# Design review: a minibinder against a Vibrionaceae DUF4435 protein

The target is a DUF4435 domain-containing protein from Vibrionaceae. Its site is a mostly helical surface where acidic side chains lie alongside nonpolar patches.

Target sequence: MIPQYKTEYMSSVGLLYRQLQDVEIYVEDQDSEVFYCNLFTRLLQGVASIKKVIPLNGRKNVIDSAKSEPNDSPKVFIIDGDLFWSSQTFVNDNDRLYIHDFYCVENALFCANAAAKIVQESLGNVTFEQAKALLKWDEWVEEISPHLIRLFVLFSVSFKLKPSVKTTSRGFTSIITQPKNGLPKLDEAKVEQQYQEVLEALRLDYTDEQIESELADVLGFAEEHDLRIVSGKDFLVPLMCFKIKEVCGITLSVNSRNYRLSSHCDLDSLEPLKEFISRIIARYKPSH

Starting binder sequence: MRMSPSQVMRLMRLFRELRRALRAHGPGSPEARRARRRLRRAYAAAGTPPAIADRSIELNERRV

The predicted pose of the binder on its target:
Amino acid sequence: MIPQYKTEYMSSVGLLYRQLQDVEIYVEDQDSEVFYCNLFTRLLQGVASIKKVIPLNGRKNVIDSAKSEPNDSPKVFIIDGDLFWSSQTFVNDNDRLYIHDFYCVENALFCANAAAKIVQESLGNVTFEQAKALLKWDEWVEEISPHLIRLFVLFSVSFKLKPSVKTTSRGFTSIITQPKNGLPKLDEAKVEQQYQEVLEALRLDYTDEQIESELADVLGFAEEHDLRIVSGKDFLVPLMCFKIKEVCGITLSVNSRNYRLSSHCDLDSLEPLKEFISRIIARYKPSH
Amino acid sequence: MRMSPSQVMRLMRLFRELRRALRAHGPGSPEARRARRRLRRAYAAAGTPPAIADRSIELNERRV
Repeated sequence: MIPQYKTEYMSSVGLLYRQLQDVEIYVEDQDSEVFYCNLFTRLLQGVASIKKVIPLNGRKNVIDSAKSEPNDSPKVFIIDGDLFWSSQTFVNDNDRLYIHDFYCVENALFCANAAAKIVQESLGNVTFEQAKALLKWDEWVEEISPHLIRLFVLFSVSFKLKPSVKTTSRGFTSIITQPKNGLPKLDEAKVEQQYQEVLEALRLDYTDEQIESELADVLGFAEEHDLRIVSGKDFLVPLMCFKIKEVCGITLSVNSRNYRLSSHCDLDSLEPLKEFISRIIARYKPSH
Repeated sequence: MRMSPSQVMRLMRLFRELRRALRAHGPGSPEARRARRRLRRAYAAAGTPPAIADRSIELNERRV
């Protein structure tokens, strides 16, 4: 008996066209791989199939691979903005390399709607709008933003002028207080202390006029980005998780919180990345 | 330096007003001139030297 291969032939043709729309996505860190995959599945629905996000173990390796990888299929190389972006010291000369216009991919997880969804799921019998109201998100963001933005404006200047100065490596524990009968929250006095420590380190090598000029330049850049210049991973997401716990009592591991947030966060901040990926895919499509 | 968190946020709002004025009305418009004056006054209130304030405003306009 000779099998009929007509169905297998049509299946192979379908897979060929689907693979021509697929894209290889390379990122810095393995820590973000799983929730990056979740974000891309949501972001690229109806545009491309994503099998795996490939971590290259560091910014330099991603940049180097963007230069050396063959141009034989659609490939996208993604790096975080970090202080390189907010200090305006990074020049991108590679058309397959995408730099986020925020500090890190975790900035996309800092989202009122995602936080409200976790609160709703944890309480069990409130509406989404009731969960949003419990967060008092806009009031809370207005309270923390001036301090964090001012701090990261200085961190951006420090990165440009004297990158050996410790800034973000001190982590969010350096800027929070633990009340005796409450949850950790932003401590304005500790934020000011970190600001003054970095500023004094710069003053060892730079005049006040030089530092003030650089602060003013970064401030003009920061005006259209707000909290995008602040680390989502080390600052915003941890603070948001304390806010969530305050409202509904849930504590999540880092991996669980990131995955759940990536399932519910608004994707608006990633729209420029979607457009970039779509342009790359279009380069390799056959002409009609 | 001397600039408080609230002064940072005021300057950022005023830069947004300048960007909107430049895009809607152009760099020679009365709206853009008003926005620059408000920015210069806010920098002066924060203690920023006029030369630094003017350079910052000029660099921001080039990004628009």

The binder has 64 residues and three helices, so every residue numbered above 64 here belongs to the target. The structures are computed, and each effect on binding is judged from those models, with nothing measured.

At the start, the binder's first helix runs from the target's Pro146 and Arg150 across Leu219 to Glu223 and Asp226. Its third helix follows the target from Glu212 to Phe221 and reaches Gln88. Each step makes one or more swaps in the template, meaning the best design so far.

## Step 1: P5S + N60M

P5S + N60M is predicted to be harmful, so the starting design remains the template. In the binder's first helix, Pro5 rests against Pro146, His147 and Arg150. Serine keeps Pro146 and hydrogen-bonds to His147, but loses Arg150. In the third helix, Met60 gives up the hydrogen bond from Asn60 to the Gly220 backbone and only grazes Glu223. Either loss could account for the result.

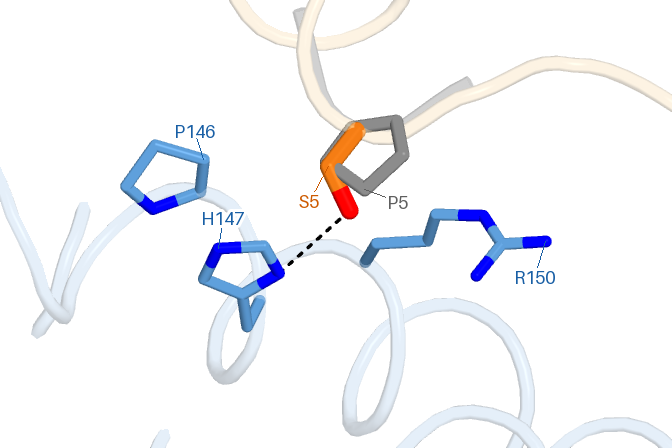
P5S beside target Pro146, His147 and Arg150, with the old side chain gray, the new one orange and target residues blue. These views use one predicted model apiece and draw its polar contacts as dashes; the text goes by what most predictions agree on, which may be fewer bonds.

## Step 2: F15L + E17D

The prediction for F15L + E17D is helpful, and both first-helix swaps enter the template. Phe15 lies against Gly220 and Glu223, whereas Leu15 meets Leu219 and Glu223, plausibly a better nonpolar fit. Position 17 has no lasting target contact with either side chain.

Nearby, binder Met12 trades Asp226 for Ala222, and Arg16 settles against Glu223. Tyr43 eases away from Ala216, and Asn60 loses its bond to Gly220. This step alone cannot divide the credit between the swaps.

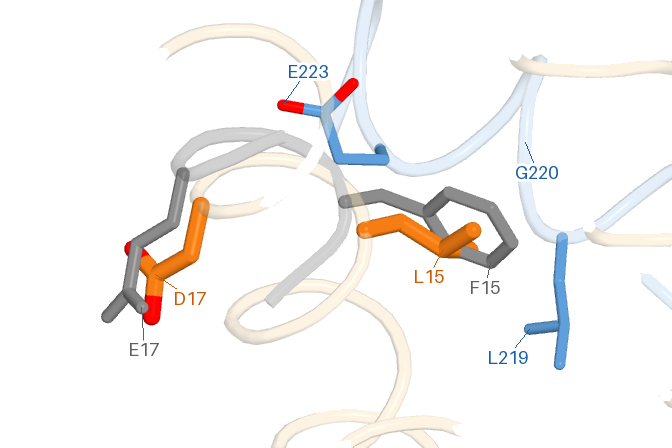
F15L + E17D, shown with target Leu219, Gly220 and Glu223.

## Step 3: S4A + R19Q

Together, S4A + R19Q are predicted to be harmful and are dropped. Position 4, in the binder's opening loop, only brushes Arg150 as serine or alanine. The clearer change is in the first helix, where Arg19 forms a salt bridge with Glu223 and neutral Gln19 hardly reaches it. The lost charge pairing is the likelier cause, and gains elsewhere, including a bond from binder Arg16 to the Glu223 backbone, do not compensate.

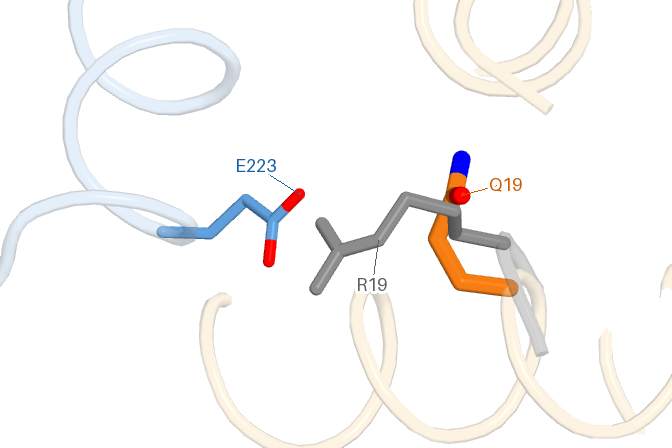
R19Q next to target Glu223.

## Step 4: L15F

Restoring phenylalanine with L15F is predicted to be harmful, and the template keeps leucine. The ring returns to Gly220 and Glu223 and leaves Leu219. Binder Tyr43 regains Ala216 and Asn60 regains its backbone bond, yet the design still falls behind. Because Asp17 stays in place, this comparison isolates position 15 and suggests that leucine's fit against Leu219 is worth more than those recovered contacts.

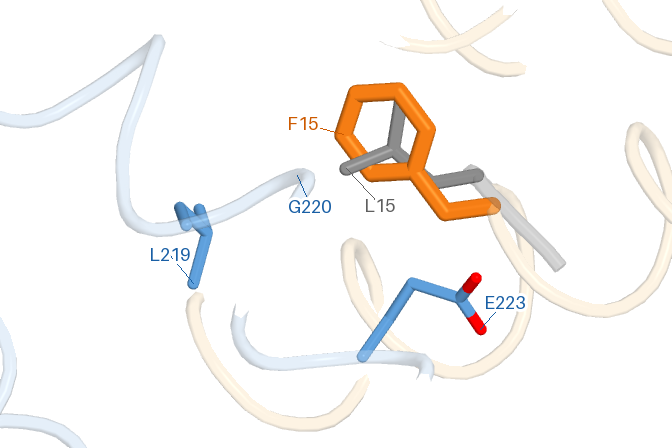
L15F among target Leu219, Gly220 and Glu223.

## Step 5: Y43G + S56N

Y43G + S56N is predicted to be very harmful, and neither swap is kept. Tyr43, in the binder's second helix, only skims Ala216 and Leu219, and glycine makes no stable contact. In the third helix, Asn56 actually sits more closely against Ala216 than Ser56 does. These contacts explain little of so large a drop. Glycine may destabilize the helix or hollow out the binder's core, but its effect is not separated from that of Asn56.

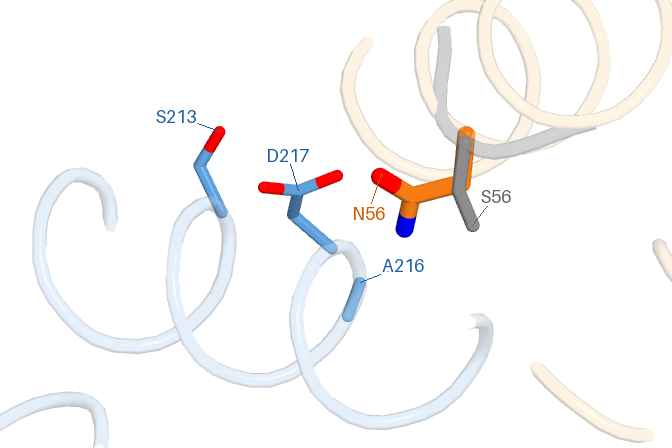
S56N with target Ser213, Ala216 and Asp217.

## Step 6: M12E

On its own, M12E is predicted to be very harmful, leaving the template unchanged. Met12 extends from the first helix to Ile149, Leu219, Ala222 and Glu223. With glutamate there, the binder cannot be placed reliably on the target. A reasonable inference is that a negative charge is costly on this largely nonpolar patch, especially with acidic Glu223 and Asp226 close by.

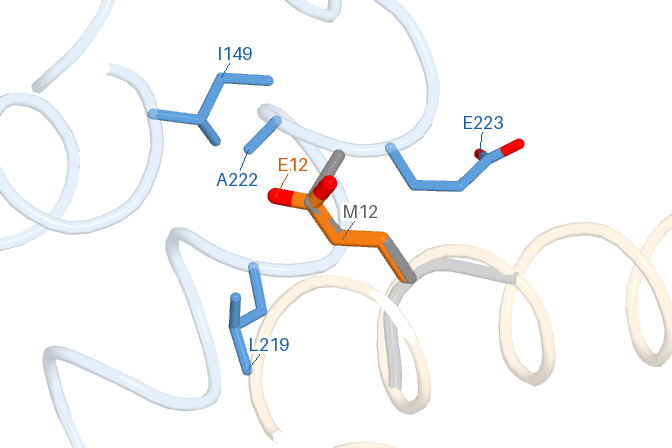
M12E laid onto the template's pose, near target Ile149, Leu219, Ala222 and Glu223.

## Step 7: M12I + N60F

M12I + N60F is predicted to be helpful, and this variant becomes the template. Ile12 stays nonpolar and keeps Leu219 and Glu223, though it no longer reaches Ile149 or Ala222. Where Asn60 has only a glancing contact with Gly220, Phe60 lies against both Gly220 and Glu223. Glycine has no side chain, so it may leave an open stretch of helix that suits a flat ring.

Binder Arg16 also gains a bond to the Glu223 backbone and a salt bridge with Asp226, while Arg19 adds a bridge to Glu224. The benefit could come from either swap or from these accompanying shifts.

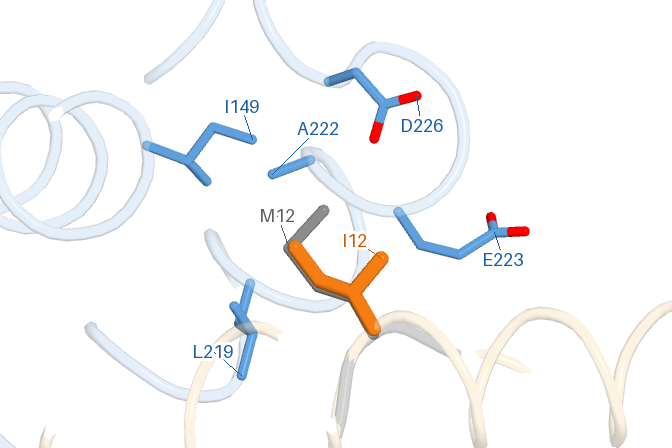
M12I with target Ile149, Leu219, Ala222, Glu223 and Asp226.

## Step 8: V8Y + I52D

A very harmful effect is predicted for V8Y + I52D, so the template stands. Val8 in the first helix leans on Arg150, and Ile52 in the third lies across Glu209, Glu212 and Ser213. The variant has no trustworthy bound arrangement from which to read new contacts. Tyrosine may be too bulky for position 8, and aspartate at 52 may be repelled by the target's glutamates.

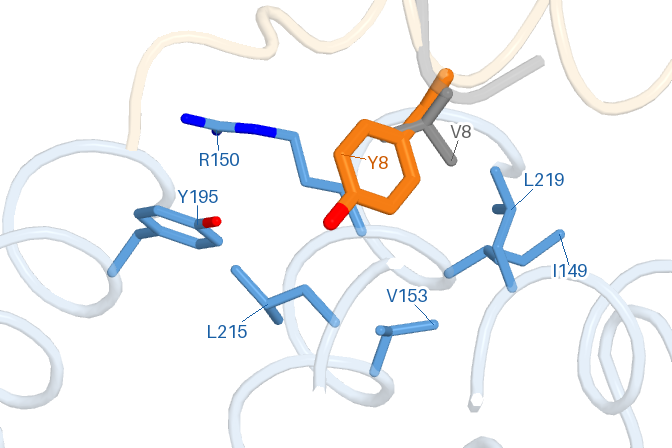
V8Y amid target Ile149, Arg150, Val153, Tyr195, Leu215 and Leu219.

## Step 9: S4W

The single swap S4W is predicted to be harmful and is set aside. Like serine, tryptophan at this loop position makes only faint contact with Arg150. The large ring finds no new surface to cover, and the contacts do not explain why the design does worse.

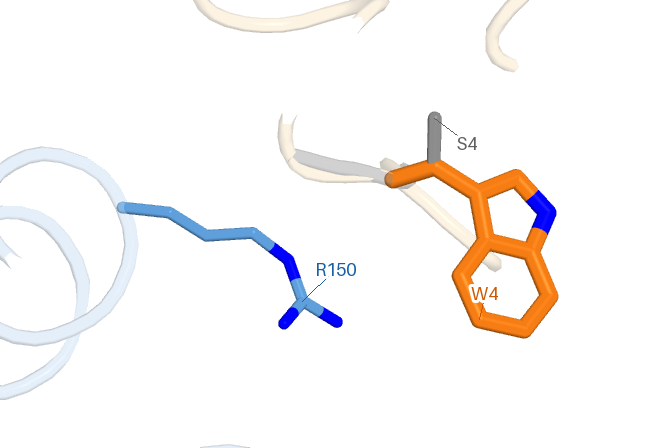
S4W beside target Arg150.

## Step 10: M3P + G28D

M3P + G28D is predicted to be harmless but brings no clear gain, so it is not carried forward. Binder position 3 hydrogen-bonds to Arg150 through its backbone, and proline preserves that bond, which may explain the tolerance. Position 28, in another loop, has no persistent target contact as glycine or aspartate. Binder Met1 picks up contact with Asp208 without shifting the outcome.

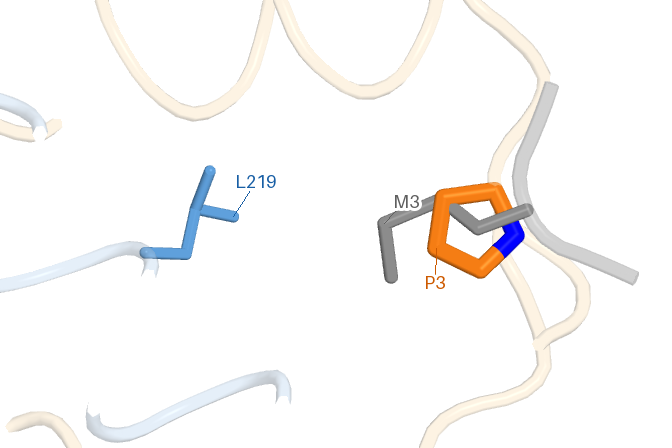
M3P, shown with target Leu219.

## Step 11: R16K

R16K is predicted to be helpful, and lysine joins the template. From the first helix, Lys16 does what arginine does: it rests on Glu223, hydrogen-bonds to that residue's backbone and forms a salt bridge with Asp226. Binder Ile12 meanwhile loses its contact with Glu223. The gain belongs to this swap, although the contacts offer no clear reason for it. Lysine's smaller charged tip may simply fit this acidic spot more easily.

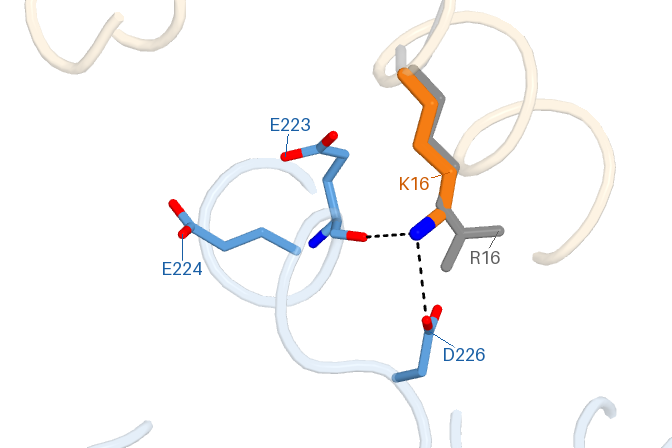
R16K near target Glu223, Glu224 and Asp226.

## Step 12: K16V + I52W

The pair K16V + I52W is predicted to be very harmful and is discarded. No dependable placement of the binder emerges. Valine lacks the reach and charge that Lys16 uses at Glu223 and Asp226, while tryptophan may crowd the surface that Ile52 covers at Glu209, Glu212 and Ser213. Either change, or both, could be responsible.

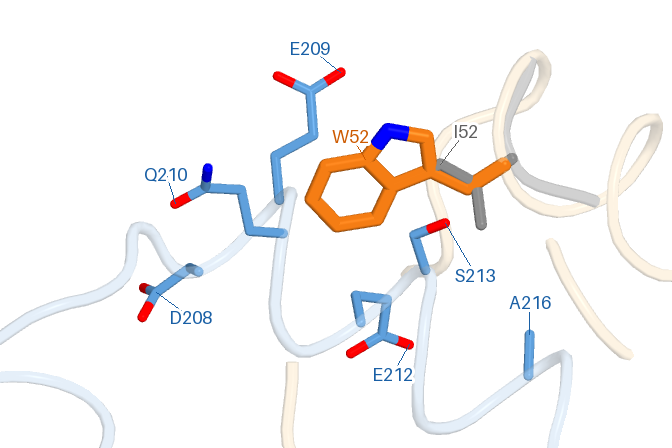
I52W overlaid on the template's pose, with target Asp208, Glu209, Gln210, Glu212, Ser213 and Ala216.

## Step 13: L15Y + Y43L

For L15Y + Y43L the prediction is very harmful, and the template is retained. Tyr15 keeps leucine's contacts with Leu219 and Glu223 and adds Gly220, while Leu43 loses tyrosine's light touch on Ala216. Binder Met3 gains Leu219 and Arg55 bonds to the Ser213 backbone, but Lys16 loses its bond to the Glu223 backbone.

An aromatic ring at 15 is also disfavored in step 4, and Tyr43 is also removed in step 5. Both swaps are therefore suspect, and added contacts evidently do not guarantee a better design.

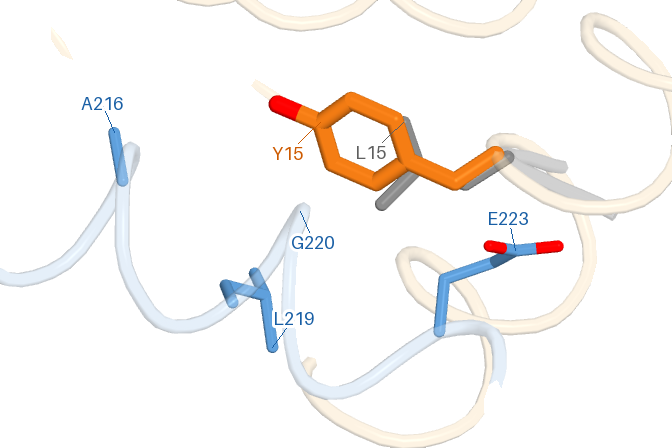
L15Y with target Ala216, Leu219, Gly220 and Glu223.

## Step 14: F60Q

F60Q is predicted to be harmful, so phenylalanine stays. Gln60 replaces the ring's packing against Gly220 and Glu223 with a hydrogen bond to the Gly220 backbone. Binder Arg63 bonds there too, and Met3 and Ile12 gain some packing. However, Lys16 loses its backbone bond to Glu223, and Ser56 loses both its contact with Ala216 and its hydrogen bond to Asp217. The ring appears to seat this part of the binder better than the polar amide does.

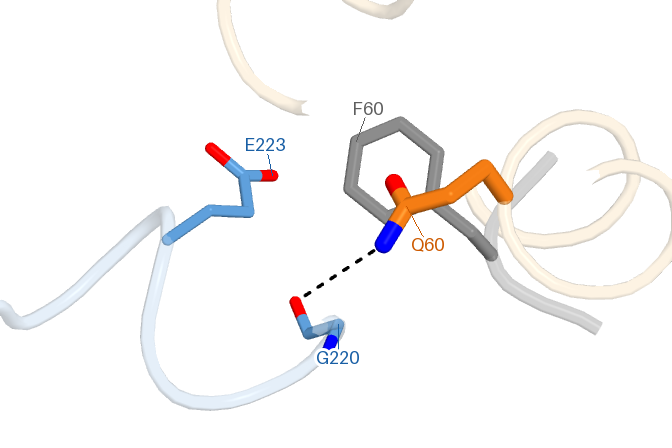
F60Q beside target Gly220 and Glu223.

## Step 15: V8F + R19E

Combining V8F + R19E is predicted to be very harmful, and neither swap enters the template. The modelled complex is too uncertain to assign contacts. Glu19 would put a negative charge where Arg19 pairs with Glu223 and Glu224, and Phe8 would put a large ring where valine meets Arg150. Repulsion and crowding fit steps 3 and 8 respectively, though neither position is changed alone.

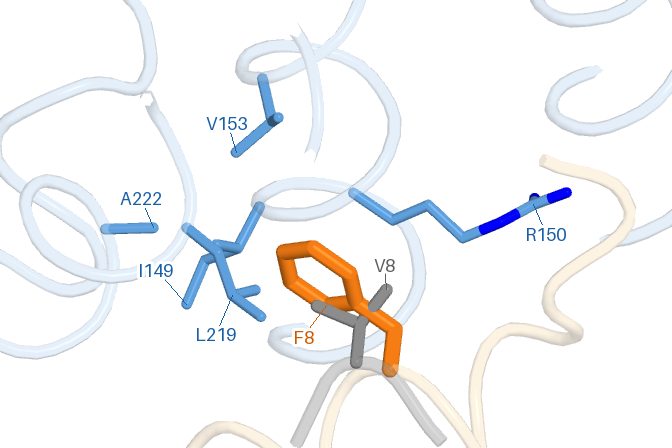
V8F among target Ile149, Arg150, Val153, Leu219 and Ala222.

## Step 16: K16R + I52V

K16R + I52V is predicted to be harmful, and Lys16 and Ile52 remain. Arg16 keeps lysine's contacts with Glu223 and Asp226. The shorter Val52 holds Glu209 and Ser213 but loses Glu212. Binder Ser56 also lets go of Ala216 and Asp217, while Ile12 regains Glu223. Since step 11 already favors lysine over arginine, the share of the loss due to valine is uncertain.

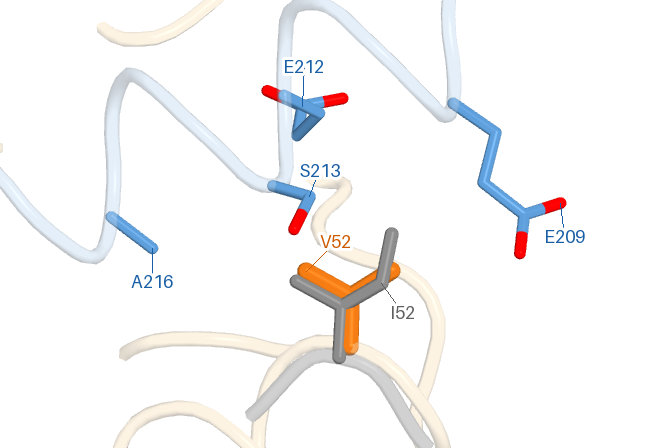
I52V with target Glu209, Glu212, Ser213 and Ala216.

## Step 17: R19A + R63L

The swaps R19A + R63L are predicted to be very harmful and are not adopted. The binder again lacks a reliable position on the target. Alanine cannot make the salt bridges from Arg19 to Glu223 and Glu224, and leucine's side chain cannot replace the hydrogen bond from Arg63, at the end of the third helix, to Gln88. Losing these polar links probably matters, but their separate weights are unknown.

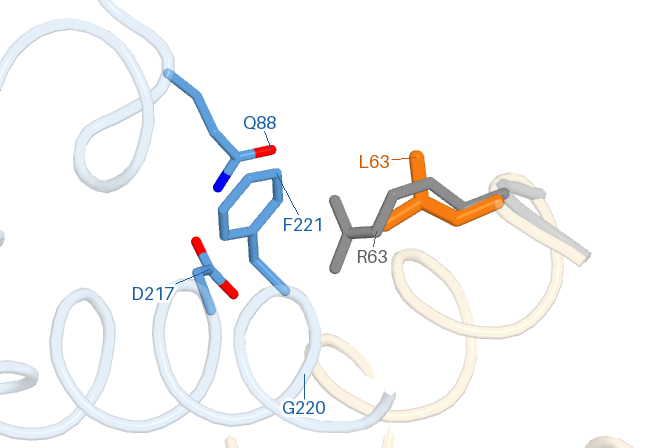
R63L laid onto the template's pose, near target Gln88, Asp217, Gly220 and Phe221.

## The resulting design

The best design is the template from step 11, carrying M12I + F15L + R16K + E17D + N60F. It is predicted to be far better than the start, and its interface is modelled with confidence.

Final sequence: MRMSPSQVMRLIRLLKDLRRALRAHGPGSPEARRARRRLRRAYAAAGTPPAIADRSIELFERRV

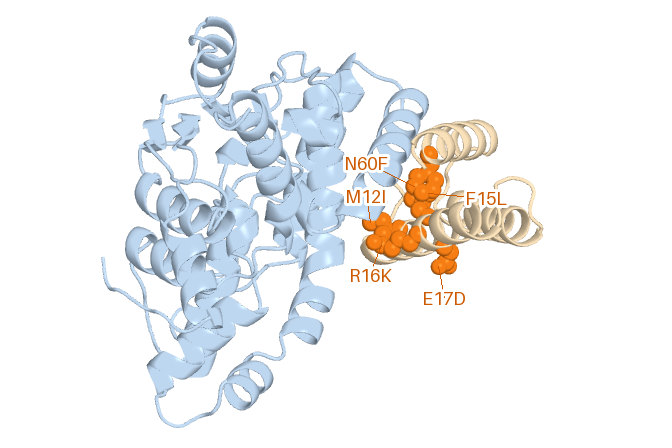
The whole final complex, with the target pale blue, the binder pale orange and side chains that differ from the start as orange spheres.

## What this target wants from a binder

The predictions favor a nonpolar center on the target's Leu219, supplied by binder Leu11, Ile12 and Leu15, with Phe60 covering Gly220 and Glu223. Single swaps support leucine over phenylalanine at 15 and phenylalanine over glutamine at 60, and argue strongly against glutamate at 12.

Around that center, they favor positive side chains facing the target's acids. Lys16 pairs with Asp226 and is preferred to arginine, while Arg19 pairs with Glu223 and Glu224. Every variant lacking Arg19 does worse, although each also carries another swap.

Toward the edges, the favored design keeps compact Pro5 and Val8 against Arg150, Ile52 across Glu209, Glu212 and Ser213, and Arg63 at Gln88. Small, polar Ser56 fits against Ala216 and bonds to Asp217. Binder Met1, Met9, Thr48 and Arg55 also contact the target but, like Leu11, are never varied.

On the evidence of paired swaps, the predictions caution against aromatic rings at binder position 8, acidic or very bulky residues at 52, and removing Tyr43 despite its slight contact with the target. Loop positions 3 and 28 appear to tolerate change.